# Antibody substitutions at the surface of an Entamoeba Myb-like protein

The target is a Myb-like domain-containing protein from Entamoeba.

Target sequence: MSAFTKWTTSELLVLFEAIQYCQRTNQDDWEYVSDLVKRTMSETGMTMNEKYNKYGCASQYNEFEIQYRELATDKSIVDFAVNFLREKRVAELEKEIREREAHINELKSHLA

Starting antibody Fv, with heavy (HC) and light (LC) chains each numbered sequentially: VH: QVQLQESGPGLVKPSETLSLTCTVSGFSHTKFTDHWVRQAPGKGLEWLGVISYNGKSTYNTPFTSRLTISVDTSKNQFSLKLSSVTAADTAVYYCARTDEDDREHWGQGTLVTVSS VL: EIVLTQSPDFQSVTPKEKVTITCRASQSKSILIHWYQQKPDQSPKLLIKHDSELDSGIPSRFSGSGSGTDFTLTINSLEAEDAATYYCQQAVGYPLTFGQGTKLEIK

A model of the two together, with the target as the first chain:
């Protein structure tokens, strides 16, 4: 059946971009997807985790599909996911930037 | 320990709805997927569908029009309704749960016979 | 839908001998499988998950191997209690599917 290991928005985005890339290059295979995810995590300095194996990748795809199949409508679930997760990640980063700016301004007010 | 038990009528008339409940007892995680699998007499295993703890489901292709799987997390139960049954739906029906520890639990199965 | 074809459908085997059962996918893309054992009048029992990982409490005489679309369940030194039907199941995508089963009996 399937396992529940939580993936962050960043991790899911890496996954679905890897799936999309592998589909477009005729390497649509969980072995290649997993290899690409692991390489990307290593290159971006994220902690390597066994959840990035082909089972973990396939399980996360299945969780996303069951969750969002109806919202994806006429689009492929992969194309929908990449767009959806990019927007979600941008929103997360914007929130983090606003919070950091507020913290910096608070520190500046104490120096004055 | 986690235990699953199927319950429901063992005999269903043709064209009616087959309805089963799986009750989960013992310790259970809050994140899980719940599955129904059936086996016609003398035949192999057939996966029917899944529902996750958040209520999202998907069904095997032949069943999309007549199968409904639901979950009630407050009662730790999940159910199967299969409409418009025929003799071809006679089978042992199994419920199963996969939890967040990657542990898999099966009920003992219940025979449902579709007959007049 | 991913169709899994097991081989053989049936095998009669002498105790203590090695048994191999194969599972092959209908697609060219790699899959990930589990192996189940089912004894008469019992529910299926998970033996091997994630291609080759023994489930808790499963005897070490059972092993899984293979990759891509071709997988093998091996029973080293068959015991009488291993008489059962064995199923592979793919776990890479919905709908989940089972192989047609391989029945083992003891000579």
């Amino acid at each position: 059946m399937s396992a529940f290991t939580k993936w962050t928005t960043s991790e899911l985005l890496v996954l679905f971009e890897a799936i999309q890339y592998c589909q477009r290059t005729n390497q649509d295979d969980w072995e290649y997807v997993s290899d690409l995810v692991k390489r990307t995590m290593s290159e971006t300095g994220m902690t390597m985790n066994e959840k990035y194996n082909k089972y973990g990748c396939a399980s996360q795809y299945n969780e996303f599909e069951i969750q969002y199949r109806e919202l994806a409508t006429d689009k492929s679930i992969v194309d929908f996911a990449v767009n959806f997760l990019r927007e979600k990640r941008v929103a997360e980063l914007e929130k983090e930037i606003r919070e950091r700016e507020a913290h910096i301004n608070e520190l500046k007010s104490h120096l004055a | 320990q986690v235990q699953l038990q199927e319950s429901g009528p063992g005999l269903v008339k043709p064209s009616e709805t087959l309805s089963l409940t799986c009750t989960v007892s013992g310790f259970s995680h809050t994140k899980f997927t719940d599955h129904w699998v059936r086996q016609a007499p003398g035949k192999g295993l057939e996966w029917l569908g899944v529902i996750s703890y958040n209520g999202k489901s998907t069904y095997n292709t032949p069943f999309t029009s007549r199968l409904t799987i639901s979950v009630d997390t407050s009662k730790n139960q999940f159910s199967l309704k299969l409409s418009s049954v025929t003799a071809a739906d006679t089978a042992v029906y199994y419920c199963a749960r996969t939890d967040e520890d990657d542990r898999e639990h099966w009920g003992q199965g219940t025979l449902v016979t579709v007959s007049s | 839908e991913i169709v899994l074809t097991q081989s053989p459908d049936f095998q009669s085997v002498t105790p203590k001998e090695k048994v191999t059962i194969t599972c092959r996918a209908s697609q060219s893309k790699s899959i990930l499988i589990h192996w189940y054992q089912q004894k008469p009048d019992q529910s299926p029992k998970l033996l091997i998950k994630h291609d080759s990982e023994l489930d808790s409490g499963i005897p070490s005489r059972f092993s899984g191997s293979g990759s891509g679309t071709d997988f093998t369940l091996t029973i080293n030194s068959l015991e009488a209690e291993d008489a059962a039907t064995y199923y592979c199941q793919q776990a890479v995508g919905y709908p989940l599917t089972f192989g047609q089963g391989t029945k083992l009996e003891i000579k």

Every structure and binding change described here is a computational prediction, not an experimental observation.

## The CDR3 loops

The first candidate is HC D102Q, in CDR-H3, and the predicted verdict is an improved binder. Aspartate and glutamine both rest against target A3, so the contacts do not explain the gain. Elsewhere, HC K31 comes close to the like-charged target K6. This candidate becomes the parent, the design on which further substitutions are made.

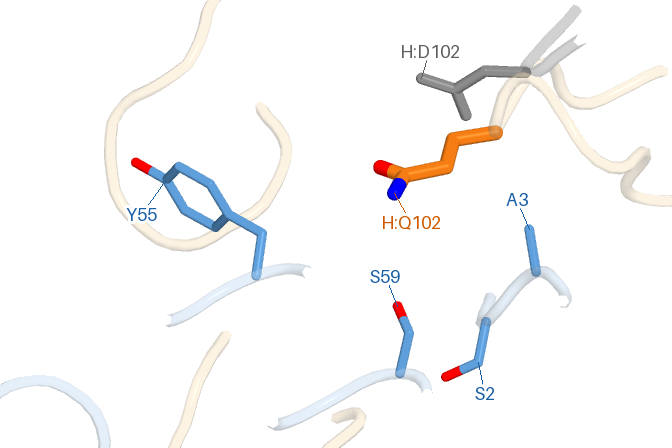
HC D102Q near target S2, A3, Y55 and S59, with the old side chain in gray, the new one in orange and target residues in blue. Each close-up shows one of several predicted models, with close polar atoms joined by dashes; a bond that most other predictions lack is treated as absent in the text.

The LC Y94F form, altered in CDR-L3, is predicted to perform better than the parent. Tyrosine lies against N62 and I66 on a target helix, and phenylalanine keeps both while adding E65. A ring without the polar hydroxyl may settle more comfortably here. Elsewhere, LC S30 gains a hydrogen bond to the backbone of target W30 and HC K31 parts from target K6, though some HC contacts with target M1 and S2 go. The substitution is carried forward.

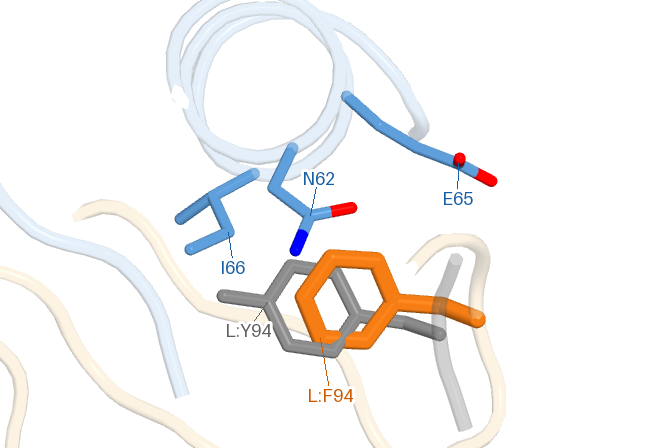
LC Y94F beside target N62, E65 and I66.

## The CDR1 loops

With LC S30N applied, predicted binding is maintained. Serine in CDR-L1 hydrogen-bonds to the backbone of target W30. Asparagine leans on that tryptophan and uses its own backbone to bond with target D28 and W30. HC S52 meanwhile loses its hydrogen bond to target Q67, which may offset the local gain. The parent stays.

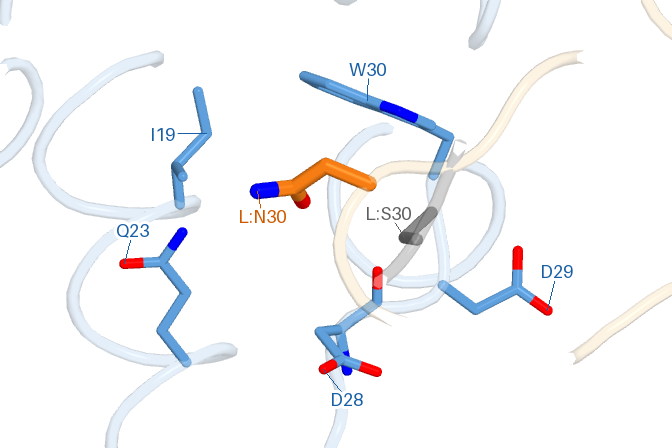
LC S30N with target Q23, D28, D29 and W30.

HC K31E leaves computed binding flat against the parent. Like lysine, glutamate in CDR-H1 touches target F4, and it adds a salt bridge to target K6. Exposed charge pairs often earn little because water already solvates both partners well, which could be the case here. It is not kept.

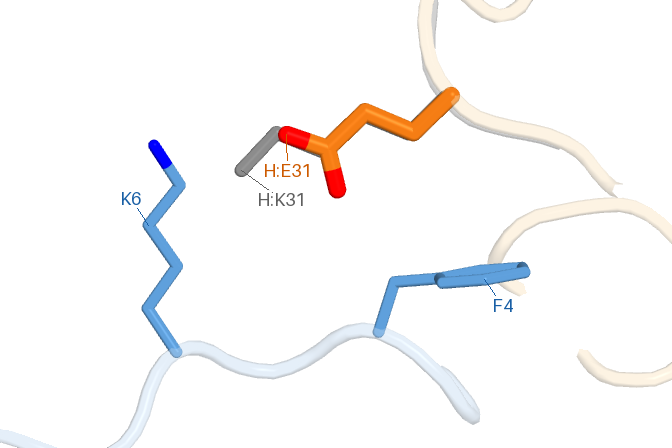
HC K31E next to target F4 and K6.

## CDR-L3 and its neighbours on the helix

With HC F32V + HC S57Q + LC F94L, the antibody is expected to bind far less avidly. In the parent, HC F32 grazes target F4, HC S57 grazes target I66, and LC F94 covers target N62, E65 and I66. The candidate cannot be placed reliably on the target, so there are no new contacts to compare and no single substitution to blame. All are dropped.

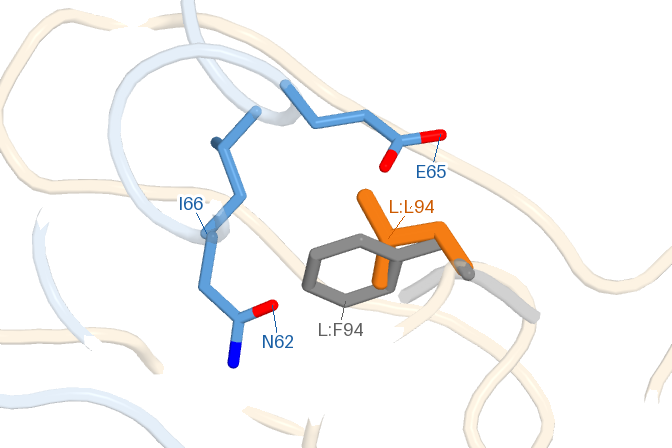
LC F94L laid onto the parent's pose, with target N62, E65 and I66.

According to the prediction, LC G93A binds worse than the parent. The glycine backbone hydrogen-bonds to target N62, whereas alanine hardly reaches that residue. LC S30 also loses its bond to target W30, although HC T98 and E104 gain bonds to the target's N-terminal backbone. The added methyl group plausibly disturbs the loop's fit while offering little packing in return. Glycine stays.

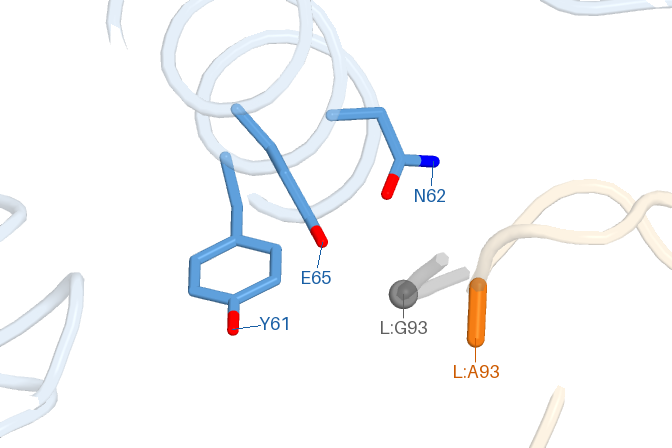
LC G93A facing target Y61, N62 and E65.

## CDR-L1 and the surrounding loops

For HC F32Y + LC S30G + LC Q89G, the modelled verdict is a severely impaired binder. HC Y32 skims target F4 much as phenylalanine does, and LC position 89 has no stable target contact either way. LC G30 gives up serine's hydrogen bond and only brushes target D28, D29 and W30, while LC G93 loses its bond to target N62. The new glycines may loosen the LC loops, but their effects are not separated. The set is discarded.

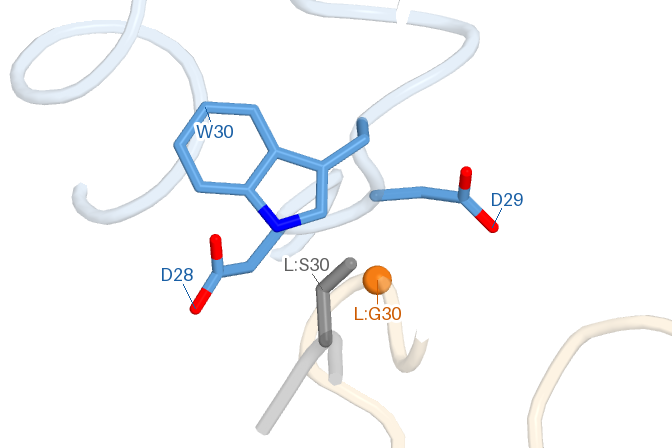
LC S30G alongside target D28, D29 and W30.

The LC S30W form is computed to perform on a par with the parent. In place of serine's hydrogen bond, the large indole spreads over target Q23, D28, D29, W30 and V33, and its backbone bonds to that of D28. HC Q102 picks up target Y55 as HC T33 loses target F4. The site appears to have room for bulk without rewarding it, and the parent is unchanged.

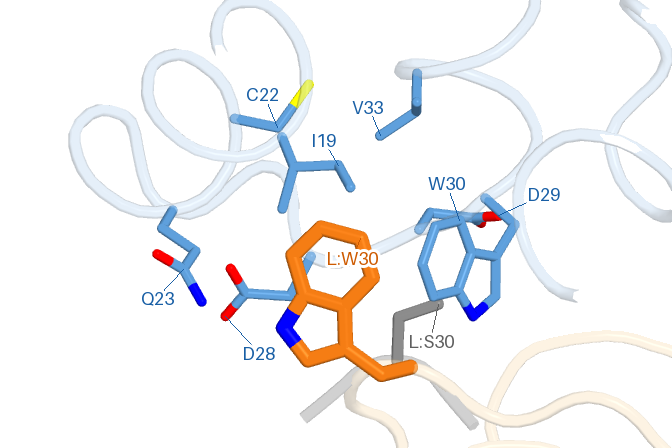
LC S30W among target Q23, D28, D29, W30 and V33.

With HC K56N + HC E100F + LC S52V applied, predicted binding is sharply reduced. In the parent, HC K56 lies along target I66 and Q67, HC E100 meets target F4, and LC S52 makes no lasting contact. Shortening the lysine could remove useful packing, but no dependable model of this complex emerges, so the cause remains open. None is retained.

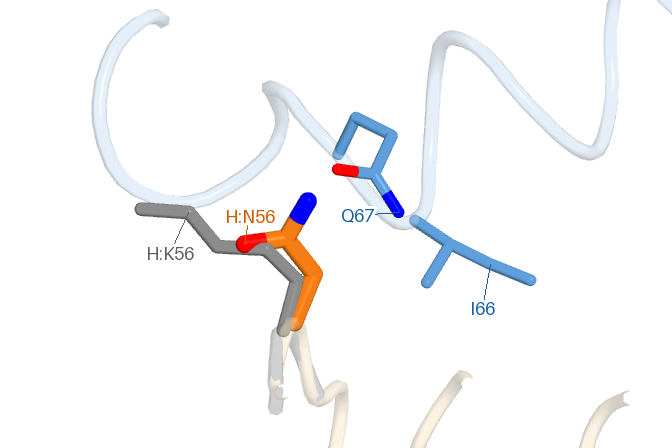
HC K56N superimposed on the parent's pose, with target I66 and Q67.

LC S30P holds modelled binding level with the parent. Proline lacks serine's hydroxyl, but it nestles against target D28, D29 and W30 and bonds to W30 through its backbone. HC E100 gains a backbone bond with target A3, while HC S52 loses its bond to target Q67. Main-chain bonding may be why such different side chains are tolerated here. The parent stands.

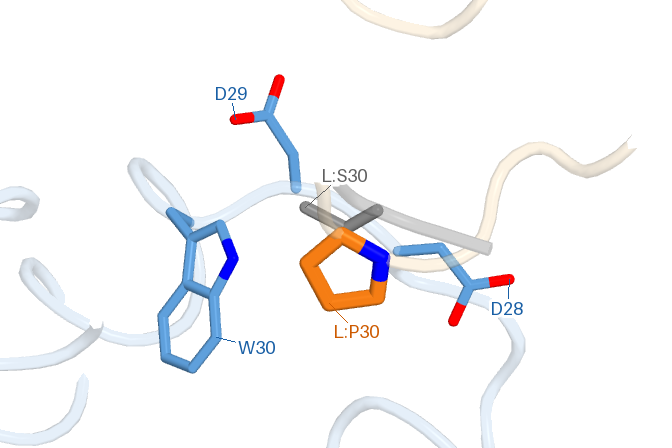
LC S30P against target D28, D29 and W30.

With HC K31R + LC S30F + LC F94R, the antibody is predicted to bind less avidly. HC R31 loses the packing on target F4 and sits near the positive target K6. LC F30 replaces serine's hydrogen bond with backbone bonds and broad contact over target C22, Q23 and D28 through W30. LC R94 keeps target E65 and I66 but loses N62. Either arginine could be costly, though neither is tested alone, and the set is dropped.

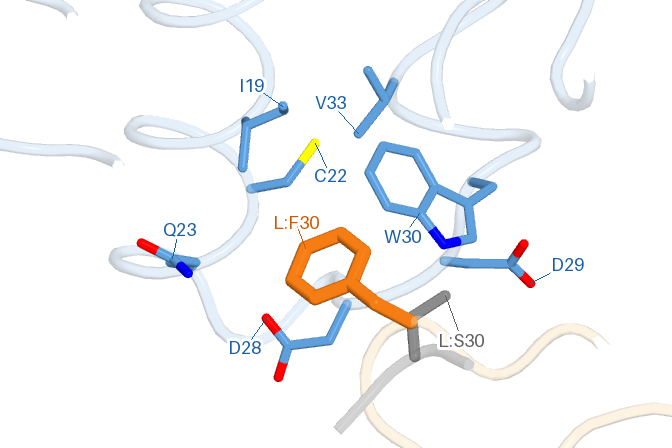
LC S30F with target C22, Q23, D28, D29 and W30.

## The helix face and the target's N-terminus

The prediction has LC F94L, now on its own, binding worse than the parent. Leucine still touches target E65 and I66 and adds a backbone hydrogen bond to E65, but it no longer covers N62. LC V92 also loses target A58 and LC S30 its bond to target W30, despite new bonds to target M1 elsewhere. A flat ring seems to span this helix better than a branched side chain, so phenylalanine stays.

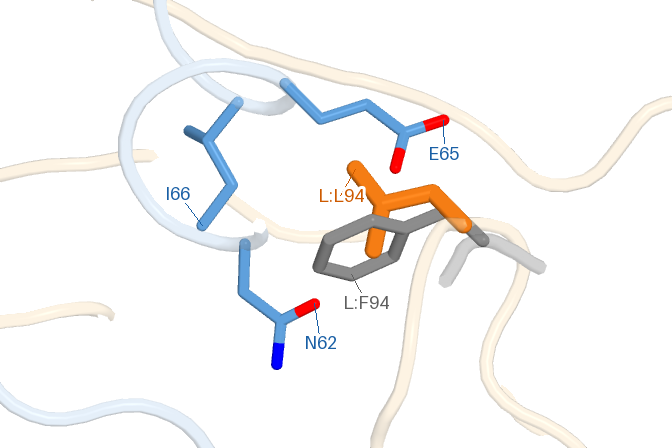
LC F94L beside target N62, E65 and I66.

For HC Q102V, the computed verdict is an equivalent binder. Glutamine in this parent only grazes target A3 and S59, while valine sits against A3. That small hydrophobic contact apparently adds little, and the substitution is not adopted.

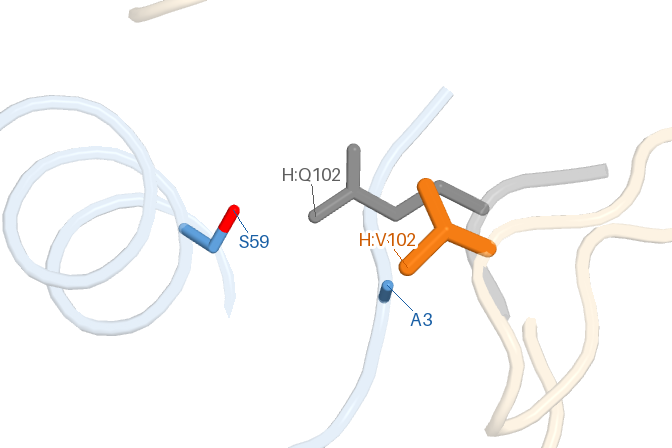
HC Q102V near target A3 and S59.

The HC T58V + HC Q102D + LC S30N form is predicted to outperform the parent. In CDR-H2, threonine scarcely reaches target R69, whereas valine, with a methyl in place of the hydroxyl, presses against I66 and R69. HC D102 restores the starting residue, exchanging faint contact with target A3 and S59 for faint contact with M1.

LC N30 extends serine's bond to the target W30 backbone into a network involving D28, D29 and W30. Since LC S30N alone makes no clear difference, the valine is a tempting explanation, but it is never isolated and the substitutions may cooperate. Together they form the new parent.

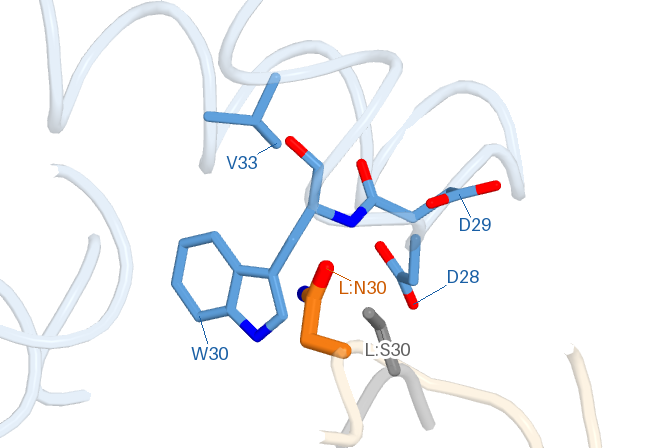
LC S30N with target D28, D29, W30 and V33.

With HC N54Q applied, binding is expected to be maintained. Asparagine in CDR-H2 hydrogen-bonds to target Q67, and the longer glutamine makes only glancing contact with it. This particular bond therefore seems dispensable. The parent keeps asparagine.

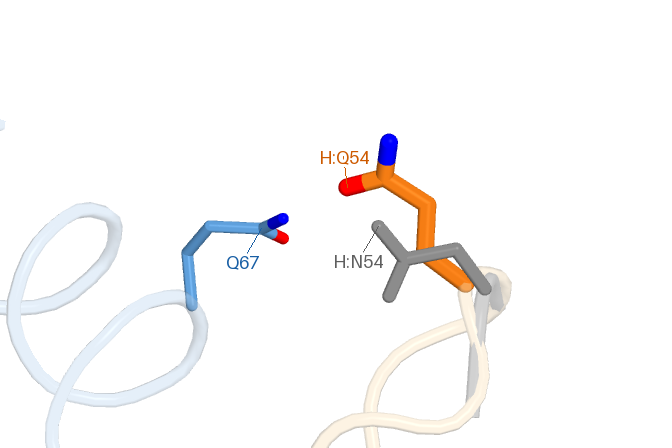
HC N54Q next to target Q67.

## The light chain, from the acidic loop to the helix

With HC D102N + LC I31L + LC G93M, the modelled antibody binds about as before. HC N102 turns a faint contact into a hydrogen bond to the backbone of target M1, and LC L31 skims target W30 as isoleucine does. LC M93 trades glycine's bond to target N62 for packing on Y61, while LC V92 takes over from LC A91 in bonding to N62. Such compensation may explain why losing glycine is tolerated in this combination. The parent is retained.

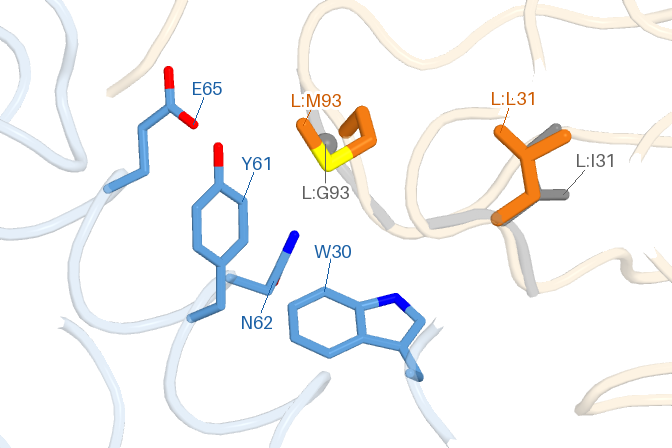
LC G93M + LC I31L with target W30, Y61, N62 and E65.

LC K29N brings predicted binding down relative to the parent. Lysine forms a salt bridge with target D28. Asparagine stays in contact and gains a backbone hydrogen bond, but it has no charge to pair with the aspartate. The lost salt bridge is the likely cost, and lysine stays.

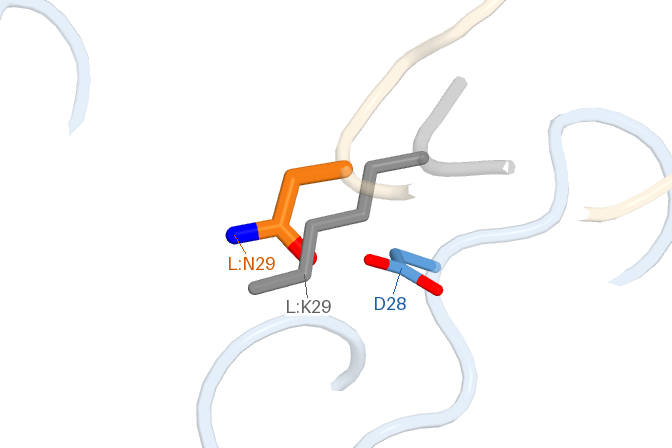
LC K29N facing target D28.

According to the prediction, HC E100D + LC V92F + LC F94R binds worse than the parent. HC D100 keeps the backbone bond to target S2 and adds contact with F4. LC F92 holds target A58 but exchanges W30 and Y61 for S59 and N62. LC R94 keeps only target E65, losing N62 and I66. Reduced hydrophobic packing by CDR-L3 is a reasonable inference, though no one substitution can be blamed. The set is not kept.

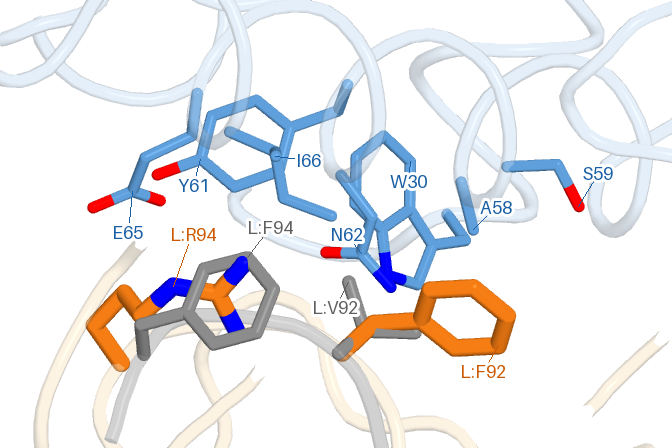
LC V92F + LC F94R with target W30, A58, Y61, N62, E65 and I66.

## The whole interface

The best design carries HC T58V + LC S30N + LC Y94F, with HC position 102 back at aspartate. It is predicted to bind far better than the starting antibody, and its interface is modelled with confidence.

Final sequence: VH: QVQLQESGPGLVKPSETLSLTCTVSGFSHTKFTDHWVRQAPGKGLEWLGVISYNGKSVYNTPFTSRLTISVDTSKNQFSLKLSSVTAADTAVYYCARTDEDDREHWGQGTLVTVSS VL: EIVLTQSPDFQSVTPKEKVTITCRASQSKNILIHWYQQKPDQSPKLLIKHDSELDSGIPSRFSGSGSGTDFTLTINSLEAEDAATYYCQQAVGFPLTFGQGTKLEIK

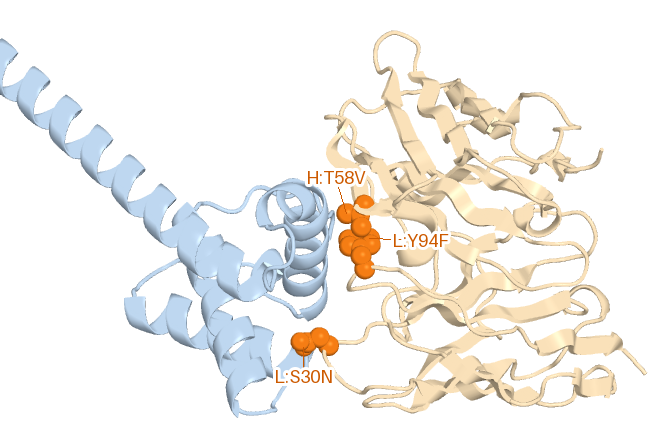
The final complex, with the target in pale blue, the antibody in pale orange and the side chains that differ from the start as orange spheres.

The predictions favor close, largely hydrophobic packing along the target helix from A58 to R69. Phenylalanine is the best residue tried at LC 94, where it spans target N62, E65 and I66. Beside it, the compact LC V92 meets target W30, A58 and Y61, and the backbones of LC A91 and G93 bond to N62. HC V50, K56 and V58 gather around target I66, although the support for V58 comes only from a combination.

At the target's acidic loop, the predictions favor a positive lysine at LC 29, paired with D28. LC 30 accepts serine, asparagine, proline or tryptophan, with asparagine bonding to the target backbone in the best design. HC 31 and 54 tolerate the single substitutions tried, and HC 102 shows no consistent preference across backgrounds.

The changes to avoid, on these predictions, are leucine at LC 94, alanine at LC 93 and losing the charge at LC 29. Arginine at LC 94, phenylalanine at LC 92 and new glycines in the LC loops are also suspect, though they appear only in combinations. Extra bulk at LC 30 or an added salt bridge at HC 31 brings no predicted gain by itself.